Side-chain replacements in a minibinder against a BetI-type repressor protein

The target is a BetI-type transcriptional repressor C-terminal domain-containing protein from Microbacteriaceae.

Target sequence: MIAAHFPVWDGLVMAAVDRWNAERMQHVHPLMVSHGTVAFLRGIVRENVADPSLMRVLTALLNVAATPNHPMAPLLHHEWRKFHHVVMAGLEADIREGREPASMEPARGAEQLIALYEGLQMQSMVRPRMDLLEAFDRAITRLRAGWSHAYTAPVWDLS

Starting binder sequence: MTEIEELIKHIEIQLDKVEEAAKRSGDEKALKEVEKIRKLLEEVKNSNGSPEVKEKKFDKVLKIAVKFFVEFYLENS

A model of the two together, with the target as the first chain:
Amino acid sequence: MIAAHFPVWDGLVMAAVDRWNAERMQHVHPLMVSHGTVAFLRGIVRENVADPSLMRVLTALLNVAATPNHPMAPLLHHEWRKFHHVVMAGLEADIREGREPASMEPARGAEQLIALYEGLQMQSMVRPRMDLLEAFDRAITRLRAGWSHAYTAPVWDLS
Amino acid sequence: MTEIEELIKHIEIQLDKVEEAAKRSGDEKALKEVEKIRKLLEEVKNSNGSPEVKEKKFDKVLKIAVKFFVEFYLENS
Repeated sequence: MIAAHFPVWDGLVMAAVDRWNAERMQHVHPLMVSHGTVAFLRGIVRENVADPSLMRVLTALLNVAATPNHPMAPLLHHEWRKFHHVVMAGLEADIREGREPASMEPARGAEQLIALYEGLQMQSMVRPRMDLLEAFDRAITRLRAGWSHAYTAPVWDLS
Repeated sequence: MTEIEELIKHIEIQLDKVEEAAKRSGDEKALKEVEKIRKLLEEVKNSNGSPEVKEKKFDKVLKIAVKFFVEFYLENS
């Protein structure tokens, strides 16, 4: 949808995204080192709350990334994988530093954290009175509690 | 041509497209924002500061422009 209206803007959008990420990383990455990956993502959420237009752009880009054959999808997939890797590497360090339990698998923890971040951010744009930072704090508190237990595949009886 | 100079050209191309669409629809708020962004771009082009100062000014304008383009097309598609 957005790319269909901006056939020559893909490089422009990616340049803006790269610069937004670099700026946020400068502010927030020290939190990852000093307080861990959850603190890092909370810092990103805090900055995004202060910038509703950025949240709309980020949500629109997720839609573009999910659109089959969209010209920008490969670039956006690459950017998403880079973000996932940063979060996963941070969680690996968190385990080594004793901030998170060894029973948490970093790749799955990163998947879960990013899902909460992206999903709650999207909800905040359709729920007029939602406090995104509070919702994030509540969700990650429950998520982190679950990280203290090894995963056991559920047995579904839906009949 | 530097990366900044190339990106400025891309922003100007998109400004032209948005301006044309805004004139057709009579969207005076969009036309004012186009003019604002053009002025900010000229300030970047005419910056006499260090390369770091010019880059910081450009970063700010780039963010403003992309936010405006995305919002404009979401509201008008």

Every structure and every effect on binding described here comes from computation, not experiment.

1. Problem: The template, meaning the best design so far, is initially the starting binder. How would V70H/Y73R, in its third helix, change the interaction with the target? Solution: It is predicted to strengthen it. Binder H70 keeps the valine's contact with target V57 and adds W9, while R73 rests on target W9 instead of the tyrosine's partners, H5 and F6. Both new side chains have flat groups that may suit a tryptophan ring, though this round cannot separate their effects. Both enter the template.

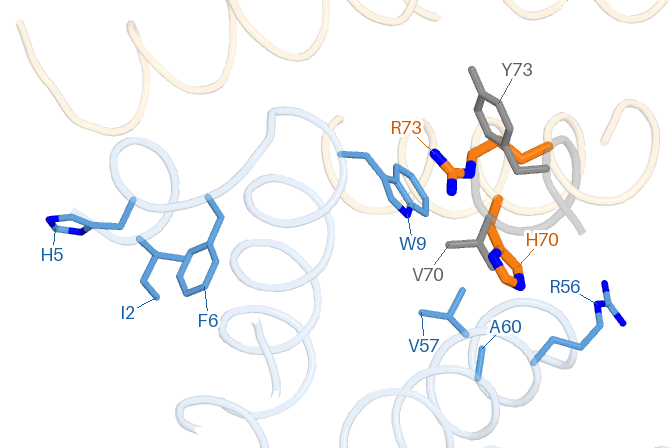
V70H/Y73R near target H5, F6, W9 and V57, with old side chains gray, new ones orange and target residues blue. In every panel, a dashed line is a polar contact in that particular model; the text counts only contacts that most of the models share.

2. Problem: Does the E71D variant gain or lose affinity? Solution: Neither; predicted affinity is about the same. The shorter acid, in helix 3, keeps the salt bridge to target R56 and makes a hydrogen bond to S53, while binder H70 gains contact with R56. These additions bring no clear benefit, so the template keeps E71.

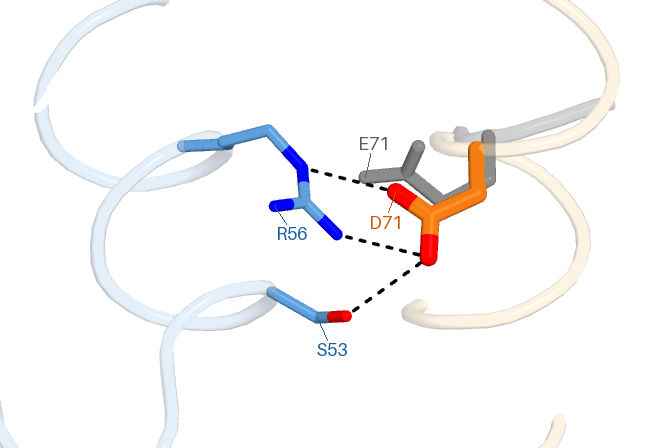
E71D beside target S53 and R56.

3. Problem: Does Q14Y, in helix 1, make the binder stick better? Solution: No, modelled binding stays roughly where it was. Glutamine touches target V8 and L12, whereas tyrosine lies against F6, V8 and W9. Gaining aromatic neighbours while giving up L12 may be an even trade. Q14 stays.

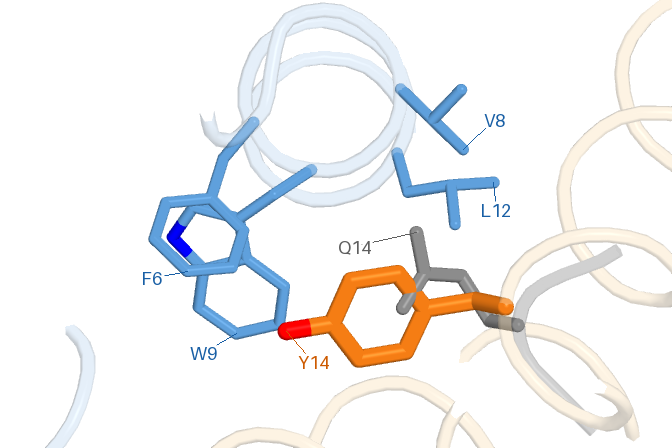
Q14Y among target F6, V8, W9 and L12.

4. Problem: What does E71T mean for target engagement? Solution: Probably no change, according to the prediction. Threonine gives up the salt bridge to target R56 and finds no lasting partner, while binder I13 picks up target V8. Together with round 2, this suggests that the bridge contributes little. The template is unchanged.

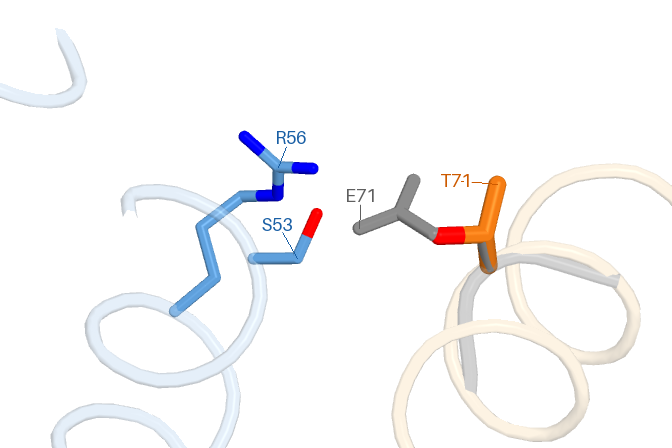
E71T with target S53 and R56.

5. Problem: Does F69M, in helix 3, make the binder stickier? Solution: Yes, it is predicted to be stickier. Phenylalanine contacts target W9 and L12. Methionine keeps only W9, and binder K63 gains contact with target L54. A flexible nonpolar chain may let the helix settle more comfortably than a rigid ring does. M69 is carried forward.

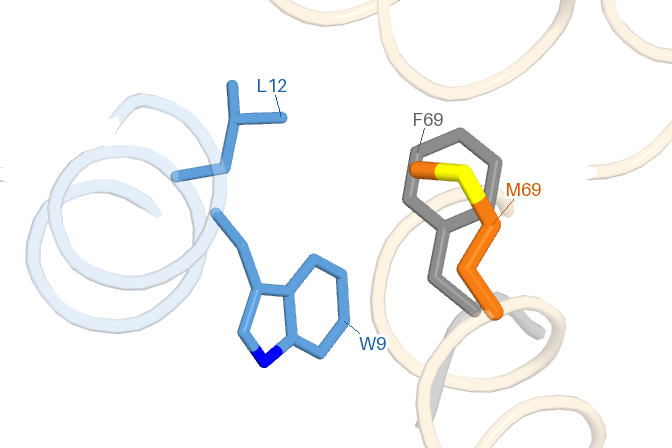
F69M next to target W9 and L12.

6. Problem: Imagine a binder that differs from the template only by D59K/K67M, both in helix 3. How would its affinity compare? Solution: Its computed affinity is far lower. Binder position 59 trades a salt bridge with target R19 for one with E23. Position 67 leaves its bridge to target D51 and its contacts with S53 and L54 for R56, V57 and A60. The whole binder shifts: its E3, L7 and H10 lose contacts, and its E55 approaches the like-charged target E23. New contacts with target W9 and W20 apparently do not compensate. Neither replacement can be blamed alone, and both are dropped.

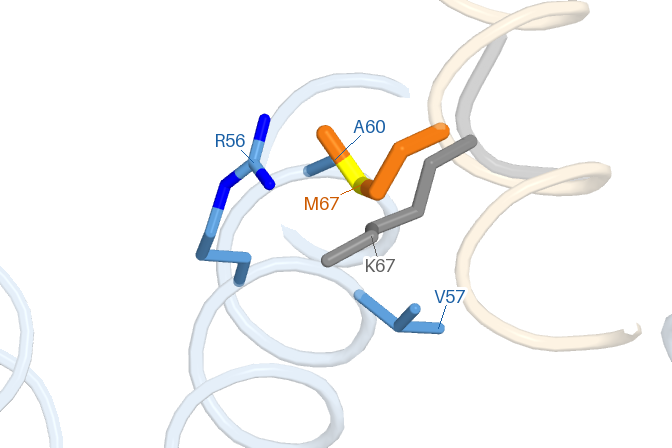
K67M near target R56, V57 and A60, with the old binder laid onto the new pose.

7. Problem: How would D59T change the interaction with the target? Solution: It is expected to strengthen it. Aspartate both lies against target R19 and forms a salt bridge with it, and threonine keeps only the packing. The contacts do not explain the gain, although a third acid may be unnecessary where binder E3 and E55 already pair with that arginine. T59 joins the template.

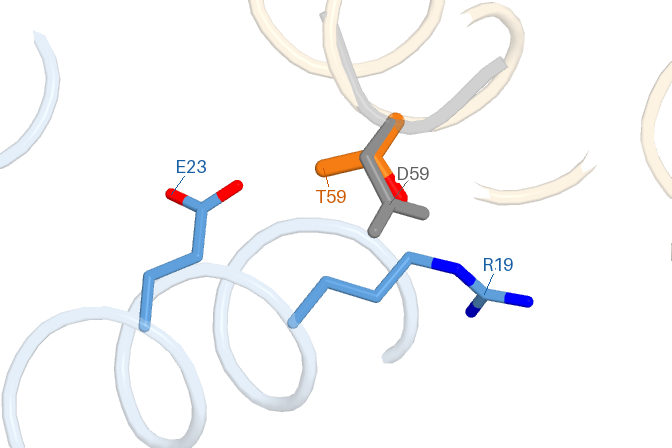
D59T beside target R19 and E23.

8. Problem: Does the H70V variant, which restores the starting residue, gain or lose affinity? Solution: It loses a great deal of predicted affinity. Both side chains touch target W9 and V57, so a change of partners cannot be the reason. The histidine ring may simply fill this site better. This reversal isolates one replacement from round 1 and shows that H70 matters in the present template, which keeps it.

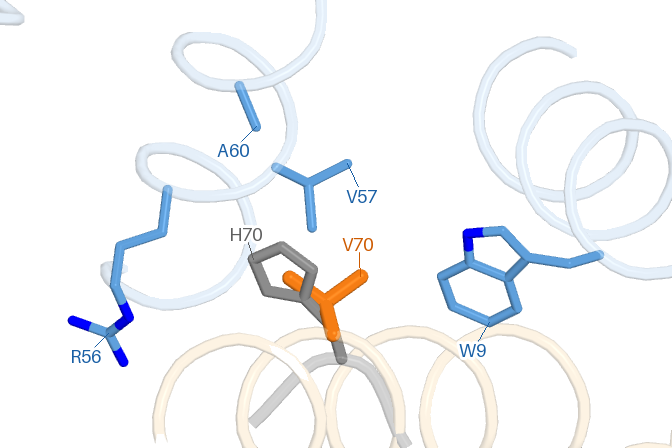
H70V among target W9, R56, V57 and A60.

9. Problem: Does L62H, in helix 3, help the binder hold the target? Solution: No, it makes modelled binding much worse. Leucine sits against target A15, A16 and R19. Histidine keeps both alanines and hydrogen-bonds to the backbone of target L12, but it loses R19, and binder V66 loses L12. One hydrogen bond probably cannot repay placing a polar ring on this largely nonpolar surface. L62 stays.

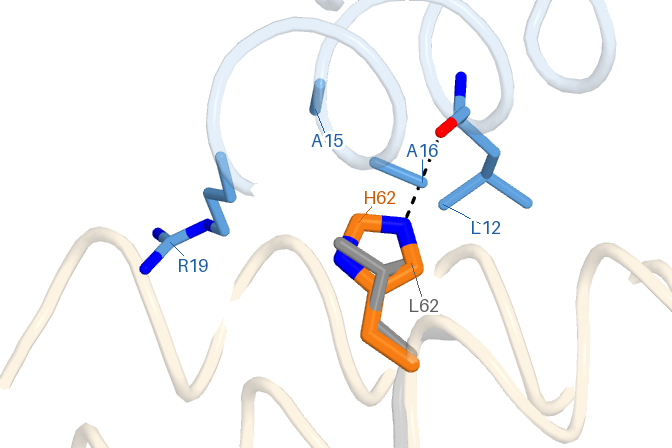
L62H against target L12, A15, A16 and R19.

10. Problem: What is the consequence of K63Y, in helix 3, for target engagement? Solution: Weaker engagement is predicted. Lysine forms a salt bridge with target E23 and touches L54. Tyrosine spreads over target A16, R19 and W20, with hydrogen bonds to E23 and to the backbone of R19 and W20. The charge pair and the L54 contact seem to be worth more than all of these, and K63 is retained.

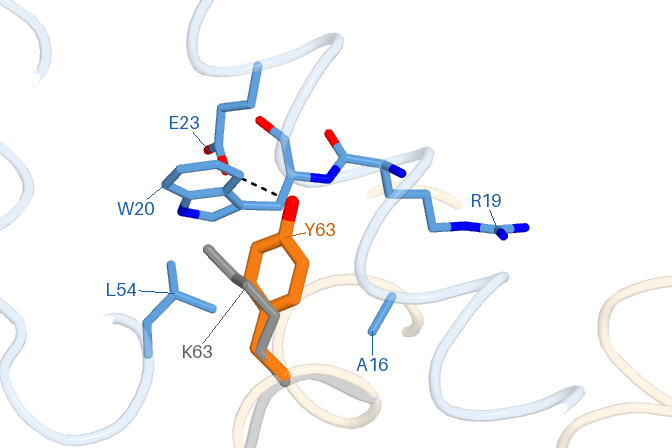
K63Y with target A16, R19, W20, E23 and L54.

11. Problem: Does V66H, in helix 3, make the binder stickier? Solution: No, it is computed to be far less sticky. Valine nestles among target L12, V13 and A16. The variant cannot be placed reliably on the target, so its contacts are unknown. A larger, polar ring plausibly fits this small hydrophobic patch poorly. The template keeps V66.

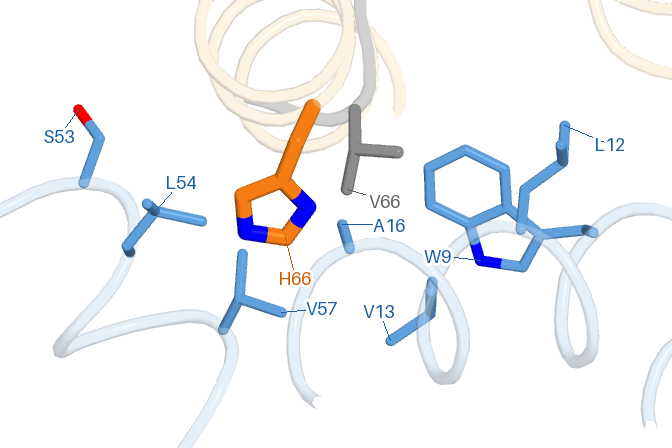
V66H near target L12, V13 and A16, with the variant laid onto the earlier design's pose.

12. Problem: Suppose the only change to the template is E3H, near the start of helix 1. How would affinity compare? Solution: Predicted affinity is lower. Glutamate forms a salt bridge with target R19, which histidine only grazes. The lost negative charge is the likely cause, and E3 remains.

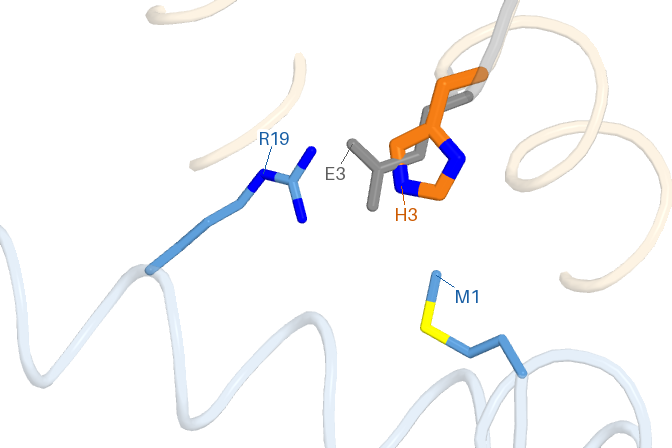
E3H near target M1 and R19.

13. Problem: How would E6P/F58Y, in helices 1 and 3 respectively, change the interaction? Solution: It is predicted to weaken it. Binder E6 only brushes target A3 and A4, while F58 leans on target R19. Neither new residue holds a stable contact. Binder M1 comes to lie against R19, and binder E3 loses its bridge to it. Proline may disturb the first helix, or the added hydroxyl may displace the ring, but the two effects cannot be separated. Neither replacement is kept.

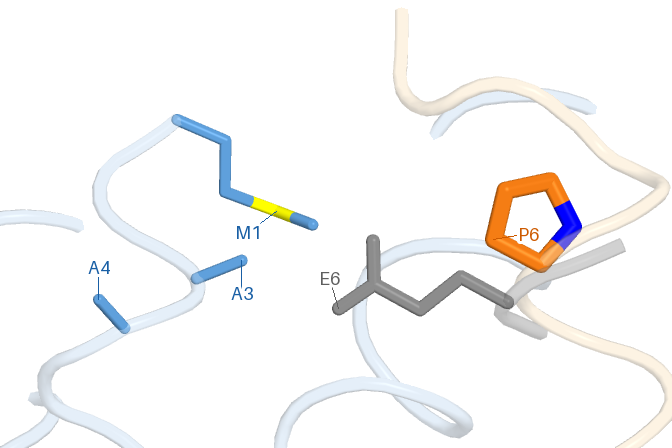
E6P beside target M1, A3 and A4.

14. Problem: Does the E35A/E55D variant gain or lose affinity? Solution: Neither; computed affinity is essentially unchanged. Binder position 35, in helix 2, has no persistent target contact before or after. In helix 3, D55 preserves the glutamate's salt bridge to target R19, and binder T59 adds a hydrogen bond to that arginine. Either length of acid appears to serve. The template stays as it is.

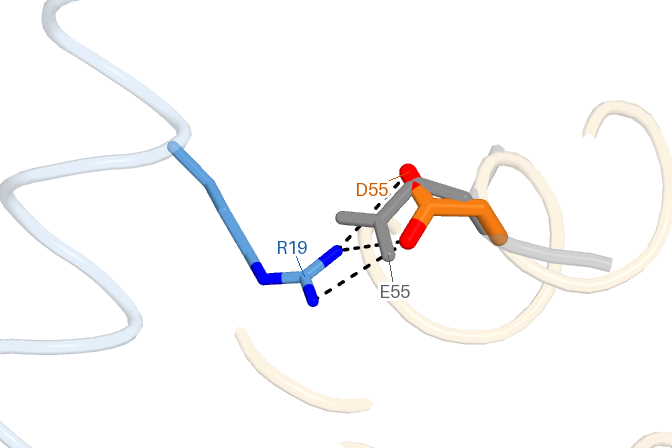
E55D next to target R19.

15. Problem: Does E3M make the binder stick better? Solution: No, it makes predicted binding worse. Methionine gives up the salt bridge to target R19 and settles on nothing else. Like histidine in round 12, it lacks a negative charge, which strengthens the inference that this position needs an acid. E3 is kept.

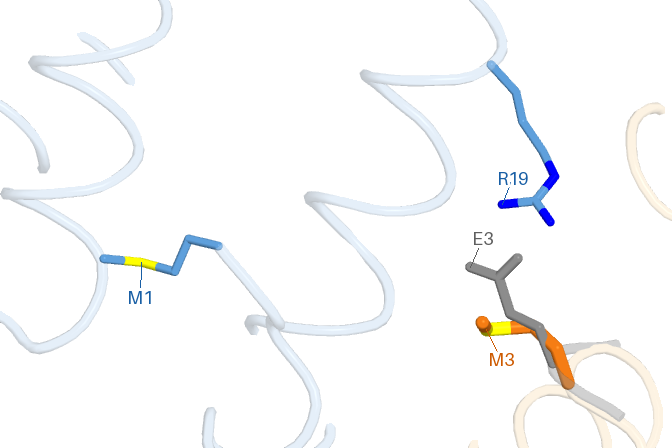
E3M with target M1 and R19.

16. Problem: What does V66L do to target engagement? Solution: Modelled engagement is weaker. Leucine keeps the valine's contacts with target V13 and A16 but exchanges L12 for W9, and binder Q14 also loses target L12. Since leucine is still nonpolar, size or shape seems to matter here, while polarity may account for the larger loss with histidine. V66 stays.

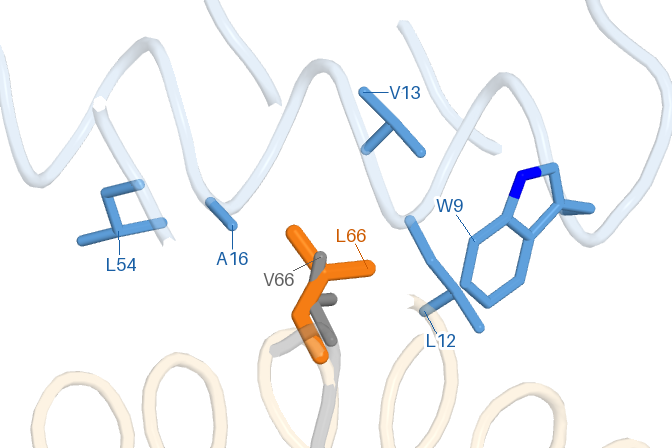
V66L among target W9, L12, V13 and A16.

17. Problem: Does K67E make the binder stickier? Solution: No, it is expected to be less sticky. Lysine pairs with target D51 and lies along S53 and L54. Glutamate touches target W20 and S53 but puts a negative charge near D51, and binder K63 loses target L54. Turning attraction into repulsion probably explains the decline. The template retains K67.

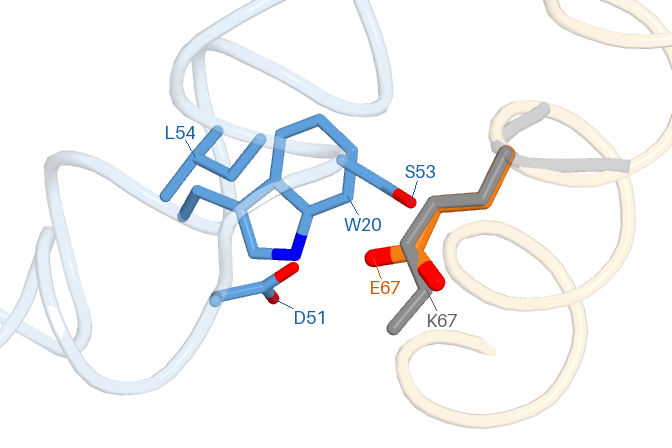
K67E beside target W20, D51, S53 and L54.

18. Problem: Picture the template with L62R as its only replacement. How would its affinity compare? Solution: Predicted affinity is far lower. The binder adopts a different pose, in which arginine leaves the leucine's site on target A15, A16 and R19, touches M14 and L75, and forms salt bridges with D18 and E79. A long, positive side chain probably cannot sit on the alanines beside target R19. As in round 9, new polar contacts seem a poor substitute for leucine's fit, and L62 stays.

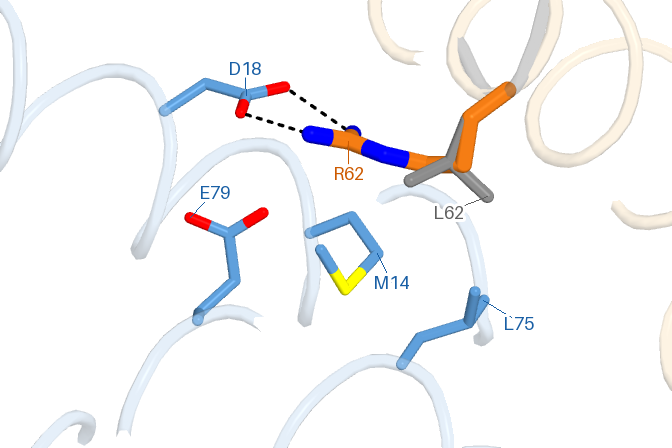
L62R near target M14, D18, L75 and E79, with the old binder laid onto the new pose.

The best design overall is the template reached in round 7, carrying D59T/F69M/V70H/Y73R. It is predicted to bind far better than the starting binder, and its interface is modelled with confidence.

Final binder sequence: MTEIEELIKHIEIQLDKVEEAAKRSGDEKALKEVEKIRKLLEEVKNSNGSPEVKEKKFTKVLKIAVKFMHEFRLENS

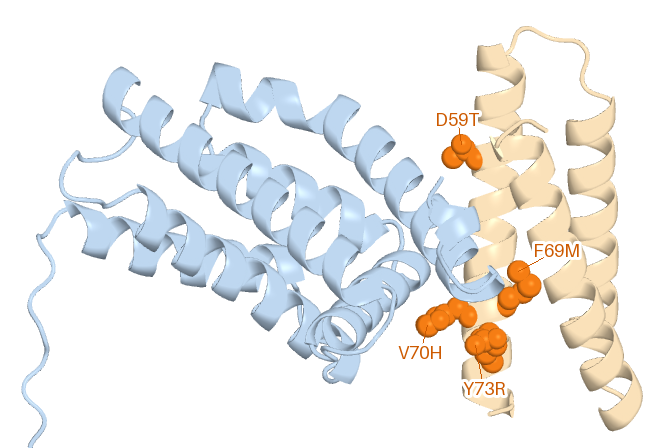
The whole final complex, with the target pale blue, the binder pale orange and the D59T/F69M/V70H/Y73R side chains as orange spheres.

The predictions favor a binder whose third helix lays nonpolar side chains on target L12, V13, A15 and A16, supported by L7, H10, I11 and Q14 from its first helix. Leucine suits binder position 62 and the compact valine suits 66. Around target W9, they favor histidine at 70 and methionine at 69. Binder R73 also rests there, but its own contribution is untested.

Around this core, the predictions favor an acid at binder position 3 for target R19, and lysines at 63 and 67 for target E23 and D51. Not every salt bridge appears to help: neutral threonine is preferred to aspartate at binder position 59, and position 71 tolerates losing its charge. Position 55 accepts either acid, and 14 accepts glutamine or tyrosine.

The changes to avoid, on these predictions, are polar or charged residues at binder position 62, larger residues at 66, a return to valine at 70, removal or reversal of the charges at 3, 63 and 67, and the pairs D59K/K67M and E6P/F58Y.